Q: What is the target?

A: It is a TonB C-terminal domain-containing protein from Microvirga, possibly just one domain of it.

Q: Here is the target sequence: MFVLMGAIPAQALSKSEKTALVGILVAQIARCYSPAPGQTEAAIIKLHLERNGSVADLQVLEPQPNSETNQAVIQAAERAIRRCAHFEIPAKFGASYDLWKRVTIQLGR

And here is the starting minibinder, 81 residues long: MSEEDIEILREYEDMLRKYGPMAHVELDSEGEDRFLLARKLLRYLEEDGSPEVRRLARRFKETGDPDIFEELIEAVEAEQQ

In silico complex, binder last:
């Protein structure tokens, strides 16, 4: 037991807890997101979150930056993450960090 | 299109109804990124589906309406019989 006191074991999440955590994240990012004018594509992004909920890394997966419209979609997604570079994660989810340290977010339809 | 593909689309529909069309989040710890798969399936249906399937896929893209998405799934299911 002594060696394990320095480690935080990952905790499983029930289906209802996953739903709650997803809803918490959706609500927070929704406050920071404004769709690009005339947007017809969603942005798909991957985030790496630190234990404290700060955004450590952002990768835009879609769309390709091959048109002005797509570039605006990407810029709107990047702007949302810059505005919300920190997510508030309830303390009860701290032991489950390995489950939410990486997320994929769709912004727009 | 497989039974698993239909399940992926129905999971996506549940997310649309719960959270709306403007933002979705998936925890990557759950394995594959299933809403990325759903979006690839939607793209496939829009490009290579039957005329009715393509029409519904385009209508969903324009509206974000989960009822149109349900009609799309139903059309796909009907065509696989």
């Amino acid at each position: 037991m002594f060696v394990l006191m320095g480690a935080i074991p990952a905790q499983a999440l029930s289906k209802s807890e996953k739903t709650a955590l997803v809803g918490i994240l959706v609500a927070q990012i929704a406050r920071c997101y404004s769709p690009a004018p005339g947007q017809t594509e969603a942005a798909i992004i991957k985030l790496h979150l630190e234990r404290n909920g700060s955004v450590a890394d952002l990768q835009v997966l879609e769309p390709q930056p091959n048109s002005e419209t797509n570039q605006a979609v990407i810029q709107a997604a990047e702007r949302a993450i810059r505005r919300c570079a920190h997510f508030e994660i309830p303390a009860k989810f701290g032991a489950s960090y390995d489950l939410w340290k990486r997320v994929t977010i769709q912004l727009g339809r | 299109m497989s039974e698993e593909d239909i399940e992926i689309l129905r999971e996506y529909e549940d997310m649309l109804r719960k959270y709306g069309p403007m933002a979705h989040v998936e925890l990557d710890s759950e394995g594959e990124d299933r809403f990325l798969l759903a979006r690839k399936l939607l793209r496939y249906l829009e490009e290579d589906g039957s005329p009715e399937v393509r029409r519904l896929a385009r209508r969903f893209k324009e509206t974000g309406d989960p009822d149109i998405f349900e009609e799309l799934i139903e059309a796909v299911e009907a065509e696989q019989q």

Where do they meet?

A: The site includes a target strand, Arg102 to Leu107, and a neighbouring helix bearing Val22, Val26 and Ile29. The binder lays its own strand alongside. All structures and outcomes here are computed predictions, untested by experiment.

Q: The first step is Y12N. Does the variant gain or lose affinity?

A: It loses a great deal of predicted affinity. Tyr12, in the binder's first helix, hydrogen-bonds to target Gln106. Asparagine may be too short to reach, but the variant cannot be placed reliably, so that is conjecture. The start remains the running best.

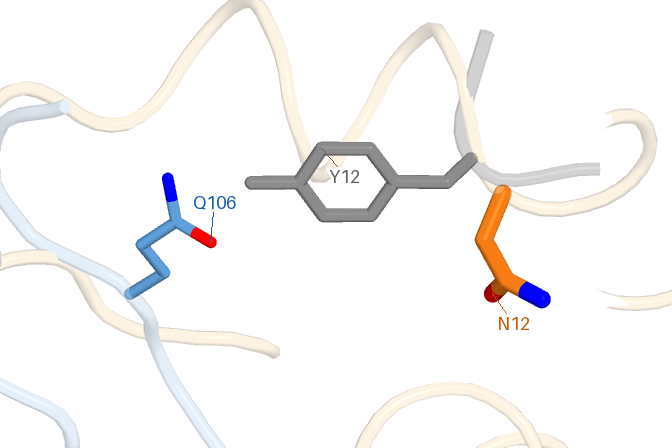
Y12N laid onto the earlier pose, with the old side chain gray, the new one orange and target Gln106 blue. Dashes in these pictures mark polar contacts in a single prediction; some don't hold up in repeat predictions, and the text doesn't count them.

Q: What's the verdict on A23V with S29P?

A: Favourable: predicted binding improves, and both are kept. On the binder's strand, Ala23 only grazes the target, while the larger valine nestles against target Val26, Ile29, Ala30 and Leu107, a hydrophobic patch. In the following loop, Pro29 keeps serine's contact with target Leu99 but loses its hydrogen bond. This step alone cannot divide the credit.

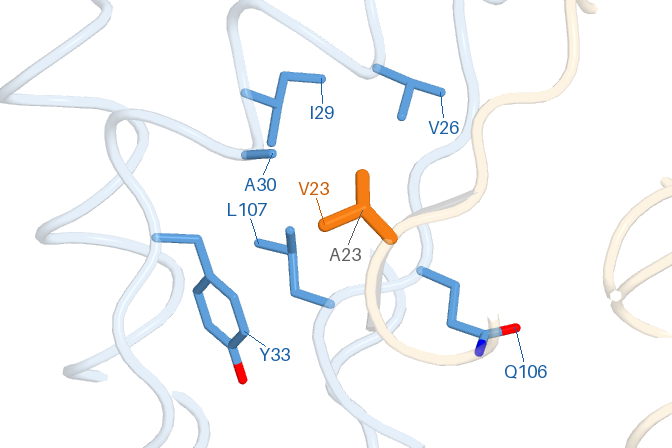
A23V beside target Val26, Ile29, Ala30 and Leu107.

Q: How does L27I fare against the running best?

A: It fares worse in the prediction. Leu27, on the binder's strand, touches target Leu21, Val22, Trp100 and Val103. Isoleucine trades Trp100 for target Lys18, so branching nearer the backbone may fit less well. Leucine stays.

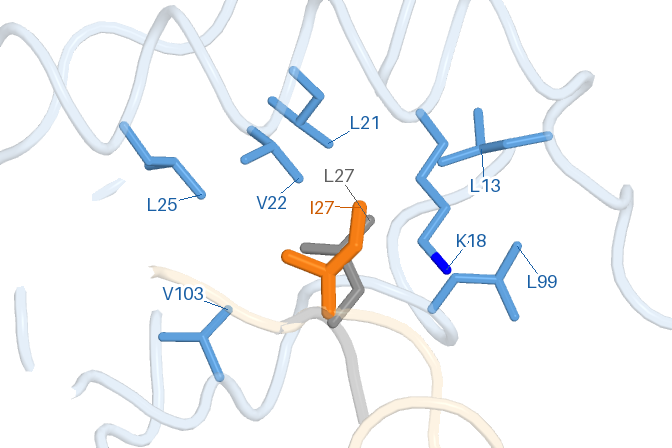
L27I beside target Lys18, Leu21, Val22 and Val103.

Q: How does E26D alter recognition of the target?

A: Predicted recognition is about unchanged, and the binder keeps Glu26. This strand residue pairs with target Thr104 through a backbone hydrogen bond, which the shorter aspartate also makes.

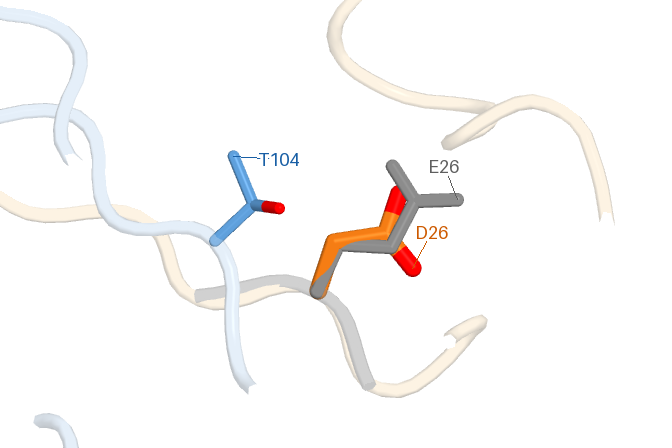
E26D beside target Thr104.

Q: Characterise the binding outcome of Y19F.

A: Improved binding is predicted, and the mutation is kept. This first-helix residue loses its hydrogen bond to the backbone of target Thr19, but its ring still rests on target Val22, Gly23 and Val26. That largely nonpolar surface may prefer a ring without a hydroxyl.

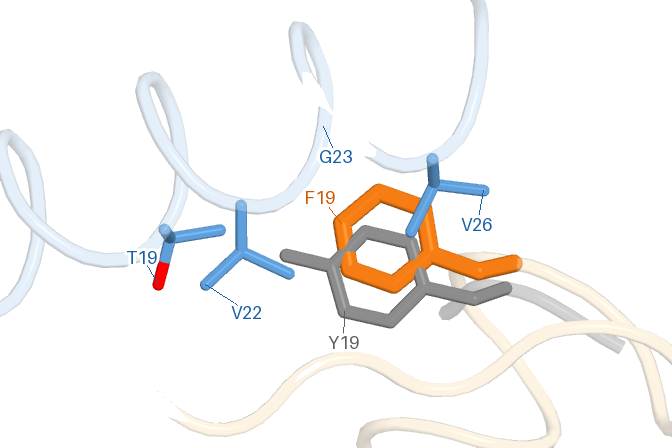
Y19F beside target Thr19, Val22, Gly23 and Val26.

Q: Does Y12F with V23A gain or lose affinity?

A: Predicted affinity falls sharply, and neither is kept. Binder Phe12 lacks the hydroxyl to bond with target Gln106, while binder Ala23 no longer reaches target Ile29 and Ala30. Either loss could matter.

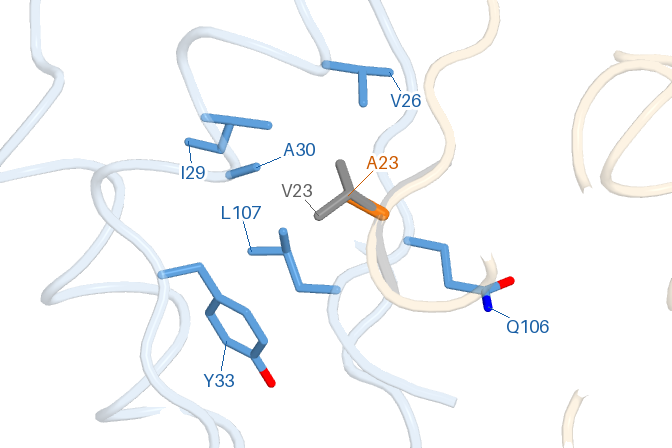
V23A beside target Val26, Ile29, Ala30 and Leu107.

Q: What's the verdict on P29E?

A: Neutral, with predicted binding about the same. The binder's loop exchanges contact with target Leu99 for a salt bridge to target Lys18, and one may offset the other. Proline stays.

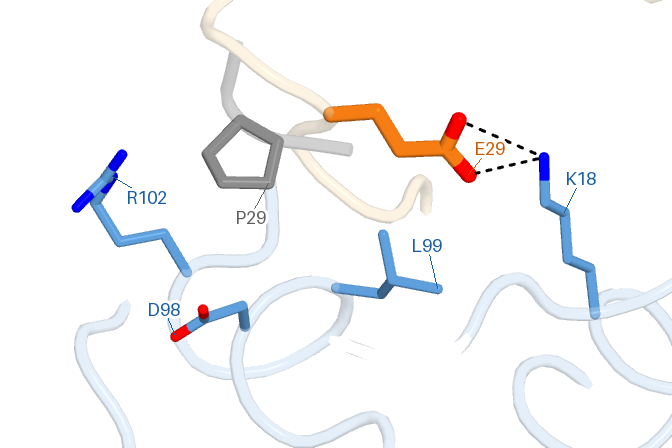
P29E beside target Lys18 and Leu99.

Q: How does L27E fare?

A: It fares far worse in the model and is dropped. Glutamate forms a salt bridge with target Lys18 but gives up leucine's packing against target Leu21 and Val22. The pose shifts, and binder Phe19 leaves target Gly23 and Val26. A charge pair seems a poor replacement for hydrophobic contact here.

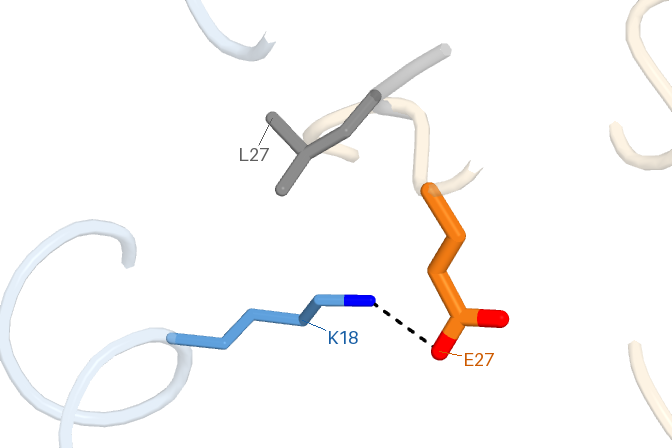
L27E beside target Lys18, with the old binder laid onto the new pose.

Q: How do D33E and K61E together alter recognition?

A: Modelled recognition is essentially unchanged, and neither is kept. Binder loop residue 33 lets go of target Lys46 and Thr104, but binder Glu32 picks up both, perhaps compensating. In the binder's third helix, residue 61 loses a backbone hydrogen bond to target Arg109 and now only brushes it.

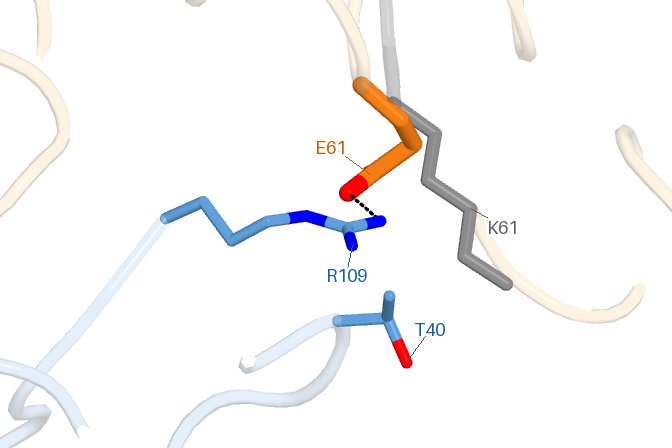
K61E beside target Thr40 and Arg109.

Q: Characterise the outcome of Y12H with V23D.

A: Severely impaired binding is predicted, so both are discarded. Binder His12 has no stable contact to replace the bond to target Gln106. Binder Asp23 hydrogen-bonds to the backbone of target Gly108 but abandons the hydrophobic patch, where burying a charge is probably costly. Binder Phe19 also loses its packing.

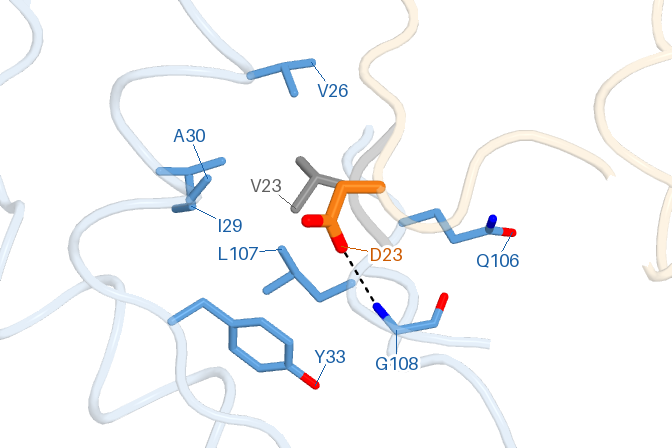
V23D beside target Val26, Ile29, Leu107 and Gly108.

Q: Does V23A alone gain or lose affinity?

A: Much of the predicted affinity is lost. Alanine merely skims target Val26, Gln106 and Leu107, and neighbouring binder Met22 loses packing too. This isolates the binder's Val23, whose extra methyl groups apparently fill the patch. Valine stays.

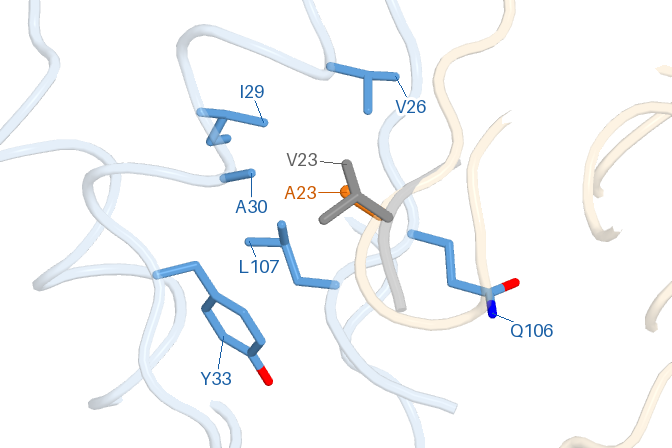
V23A beside target Val26, Ile29, Gln106 and Leu107.

Q: What's the verdict on P21H?

A: Unfavourable, with weaker predicted binding. In the loop before the binder's strand, histidine keeps proline's contact with target Arg109 and adds a hydrogen bond, while binder Met22 loses touch with that arginine. Proline, which stays, may help by stiffening the loop.

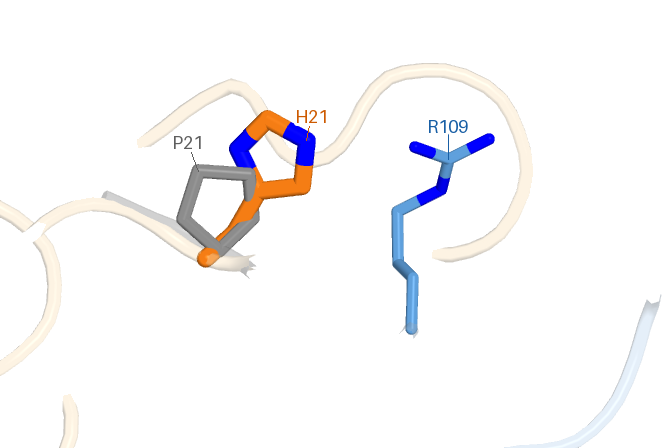
P21H beside target Arg109.

Q: How does M22Y compare with the running best?

A: It is predicted to fare worse and is dropped. Tyrosine retains this loop residue's backbone bond to target Gly108 and contact with Arg109, but loses packing against target Pro35 and Gly108. Flexible methionine may follow that surface better than a rigid ring.

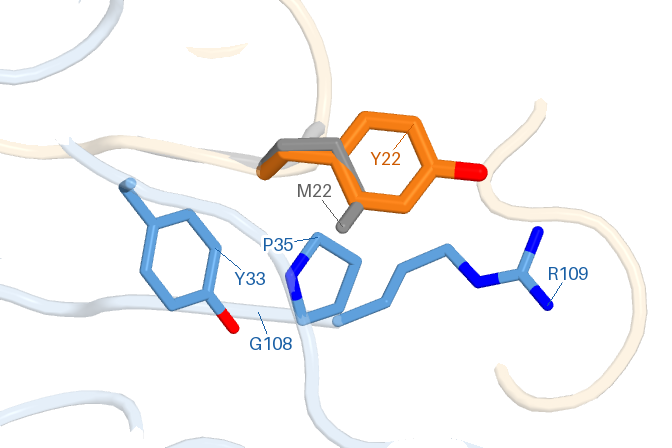
M22Y beside target Pro35, Gly108 and Arg109.

Q: How does P29A alter recognition?

A: Predicted recognition worsens greatly, so proline stays. Alanine loses the contact with target Leu99 and finds no other. Since glutamate is tolerated here, lost rigidity alone is an unlikely explanation; the position may need some hold on the target.

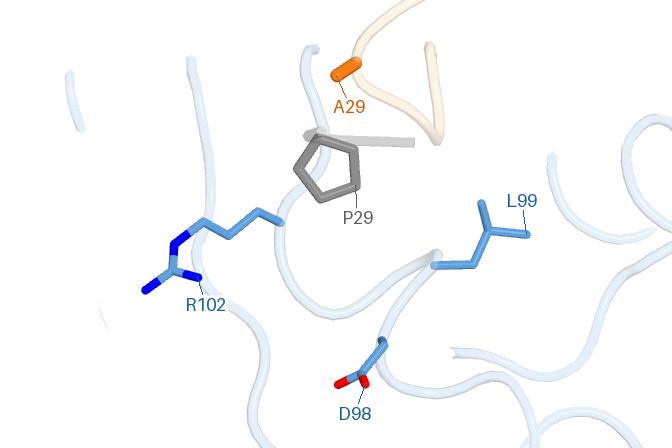
P29A beside target Asp98, Leu99 and Arg102.

Q: Characterise the outcome of F19E with R43K.

A: Impaired binding is predicted, and neither is kept. Binder Glu19 loses target Gly23 and sets a charge against target Val22 and Val26. In the binder's second helix, Lys43 fails to keep arginine's salt bridge with target Glu62. Both changes could contribute.

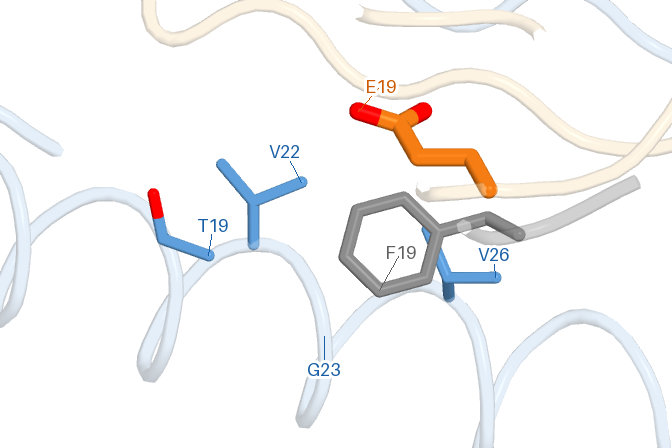
F19E beside target Val22, Gly23 and Val26.

Q: Does E26L with R43K gain or lose affinity?

A: It loses predicted affinity, and the pair is dropped. Binder Leu26 keeps the backbone bond to target Thr104 and adds packing there, but Lys43 again misses target Glu62. Binder Tyr12 and Phe19 also lose contacts. Neither mutation appears alone, so their effects cannot be separated.

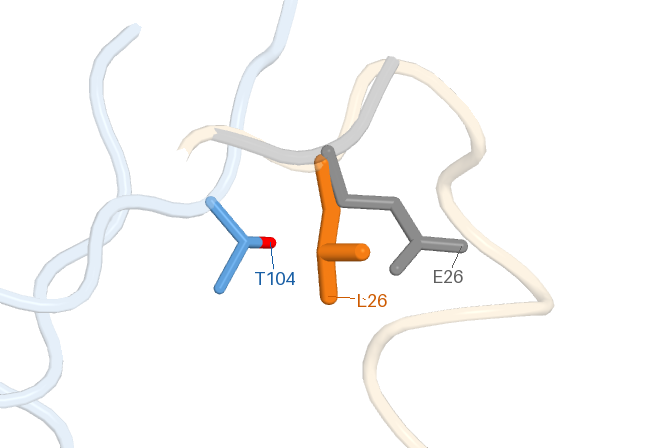
E26L beside target Thr104.

Q: What's the verdict on H24Q?

A: Strongly favourable: predicted binding improves greatly, and it is kept. On the binder's strand, glutamine makes the same backbone bond and packing with target Gln106 as histidine. Elsewhere, binder Tyr12 gains packing against Gln106, binder Leu27 meets target Trp100, and binder Asp28 pairs with the backbone of target Arg102, while some contacts with target Thr104 vanish. These shifts do not clearly explain so large a gain.

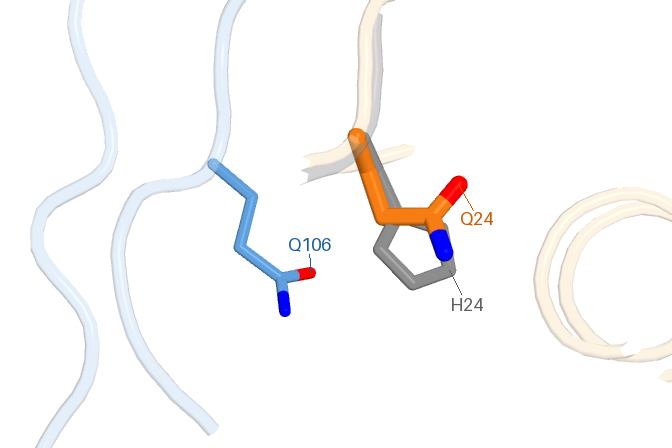
H24Q beside target Gln106.

Q: How does F19M fare?

A: It fares worse in the prediction, so phenylalanine stays. Methionine still touches target Val22 and Val26 but misses target Thr19 and Gly23. A flat ring probably covers the helix better where glycine leaves room.

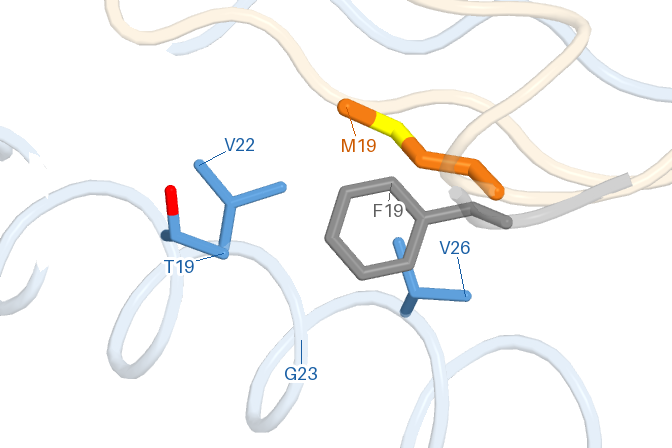
F19M beside target Thr19, Val22, Gly23 and Val26.

Q: Which design is best overall?

A: The one carrying Y19F, A23V, H24Q and S29P, which is predicted to bind far better than the start, with a confidently modelled interface.

Its sequence is: MSEEDIEILREYEDMLRKFGPMVQVELDPEGEDRFLLARKLLRYLEEDGSPEVRRLARRFKETGDPDIFEELIEAVEAEQQ

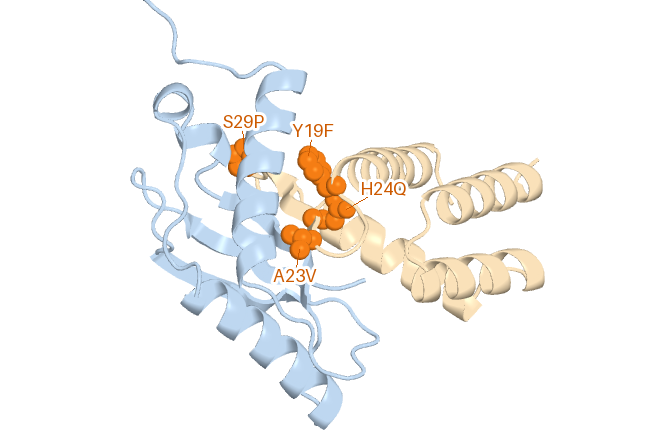
The final complex, with the target pale blue, the binder pale orange and side chains that differ from the start as orange spheres.

Q: What does this target want from a binder?

A: The predictions favour backbone pairing from binder positions 22, 24, 26 and 28 to target Gly108, Gln106, Thr104 and Arg102, with well-fitted hydrophobic side chains covering the adjacent helix. On the binder, that means valine at 23, leucine at 27 and a nonpolar ring at 19. They also favour binder Gln24 and Tyr12 against target Gln106, Pro21 and Met22 before the strand, and a residue at 29 that reaches the target, such as proline or glutamate. Aspartate is tolerated at 26.

They disfavour alanine at binder position 23 or 29, asparagine at 12, methionine at 19, and isoleucine or glutamate at 27. Acidic residues at 19 or 23 and lysine at 43 also look unhelpful, though they appear only in paired mutations. An added hydrogen bond or salt bridge is no assurance of better predicted binding, especially when it costs hydrophobic packing.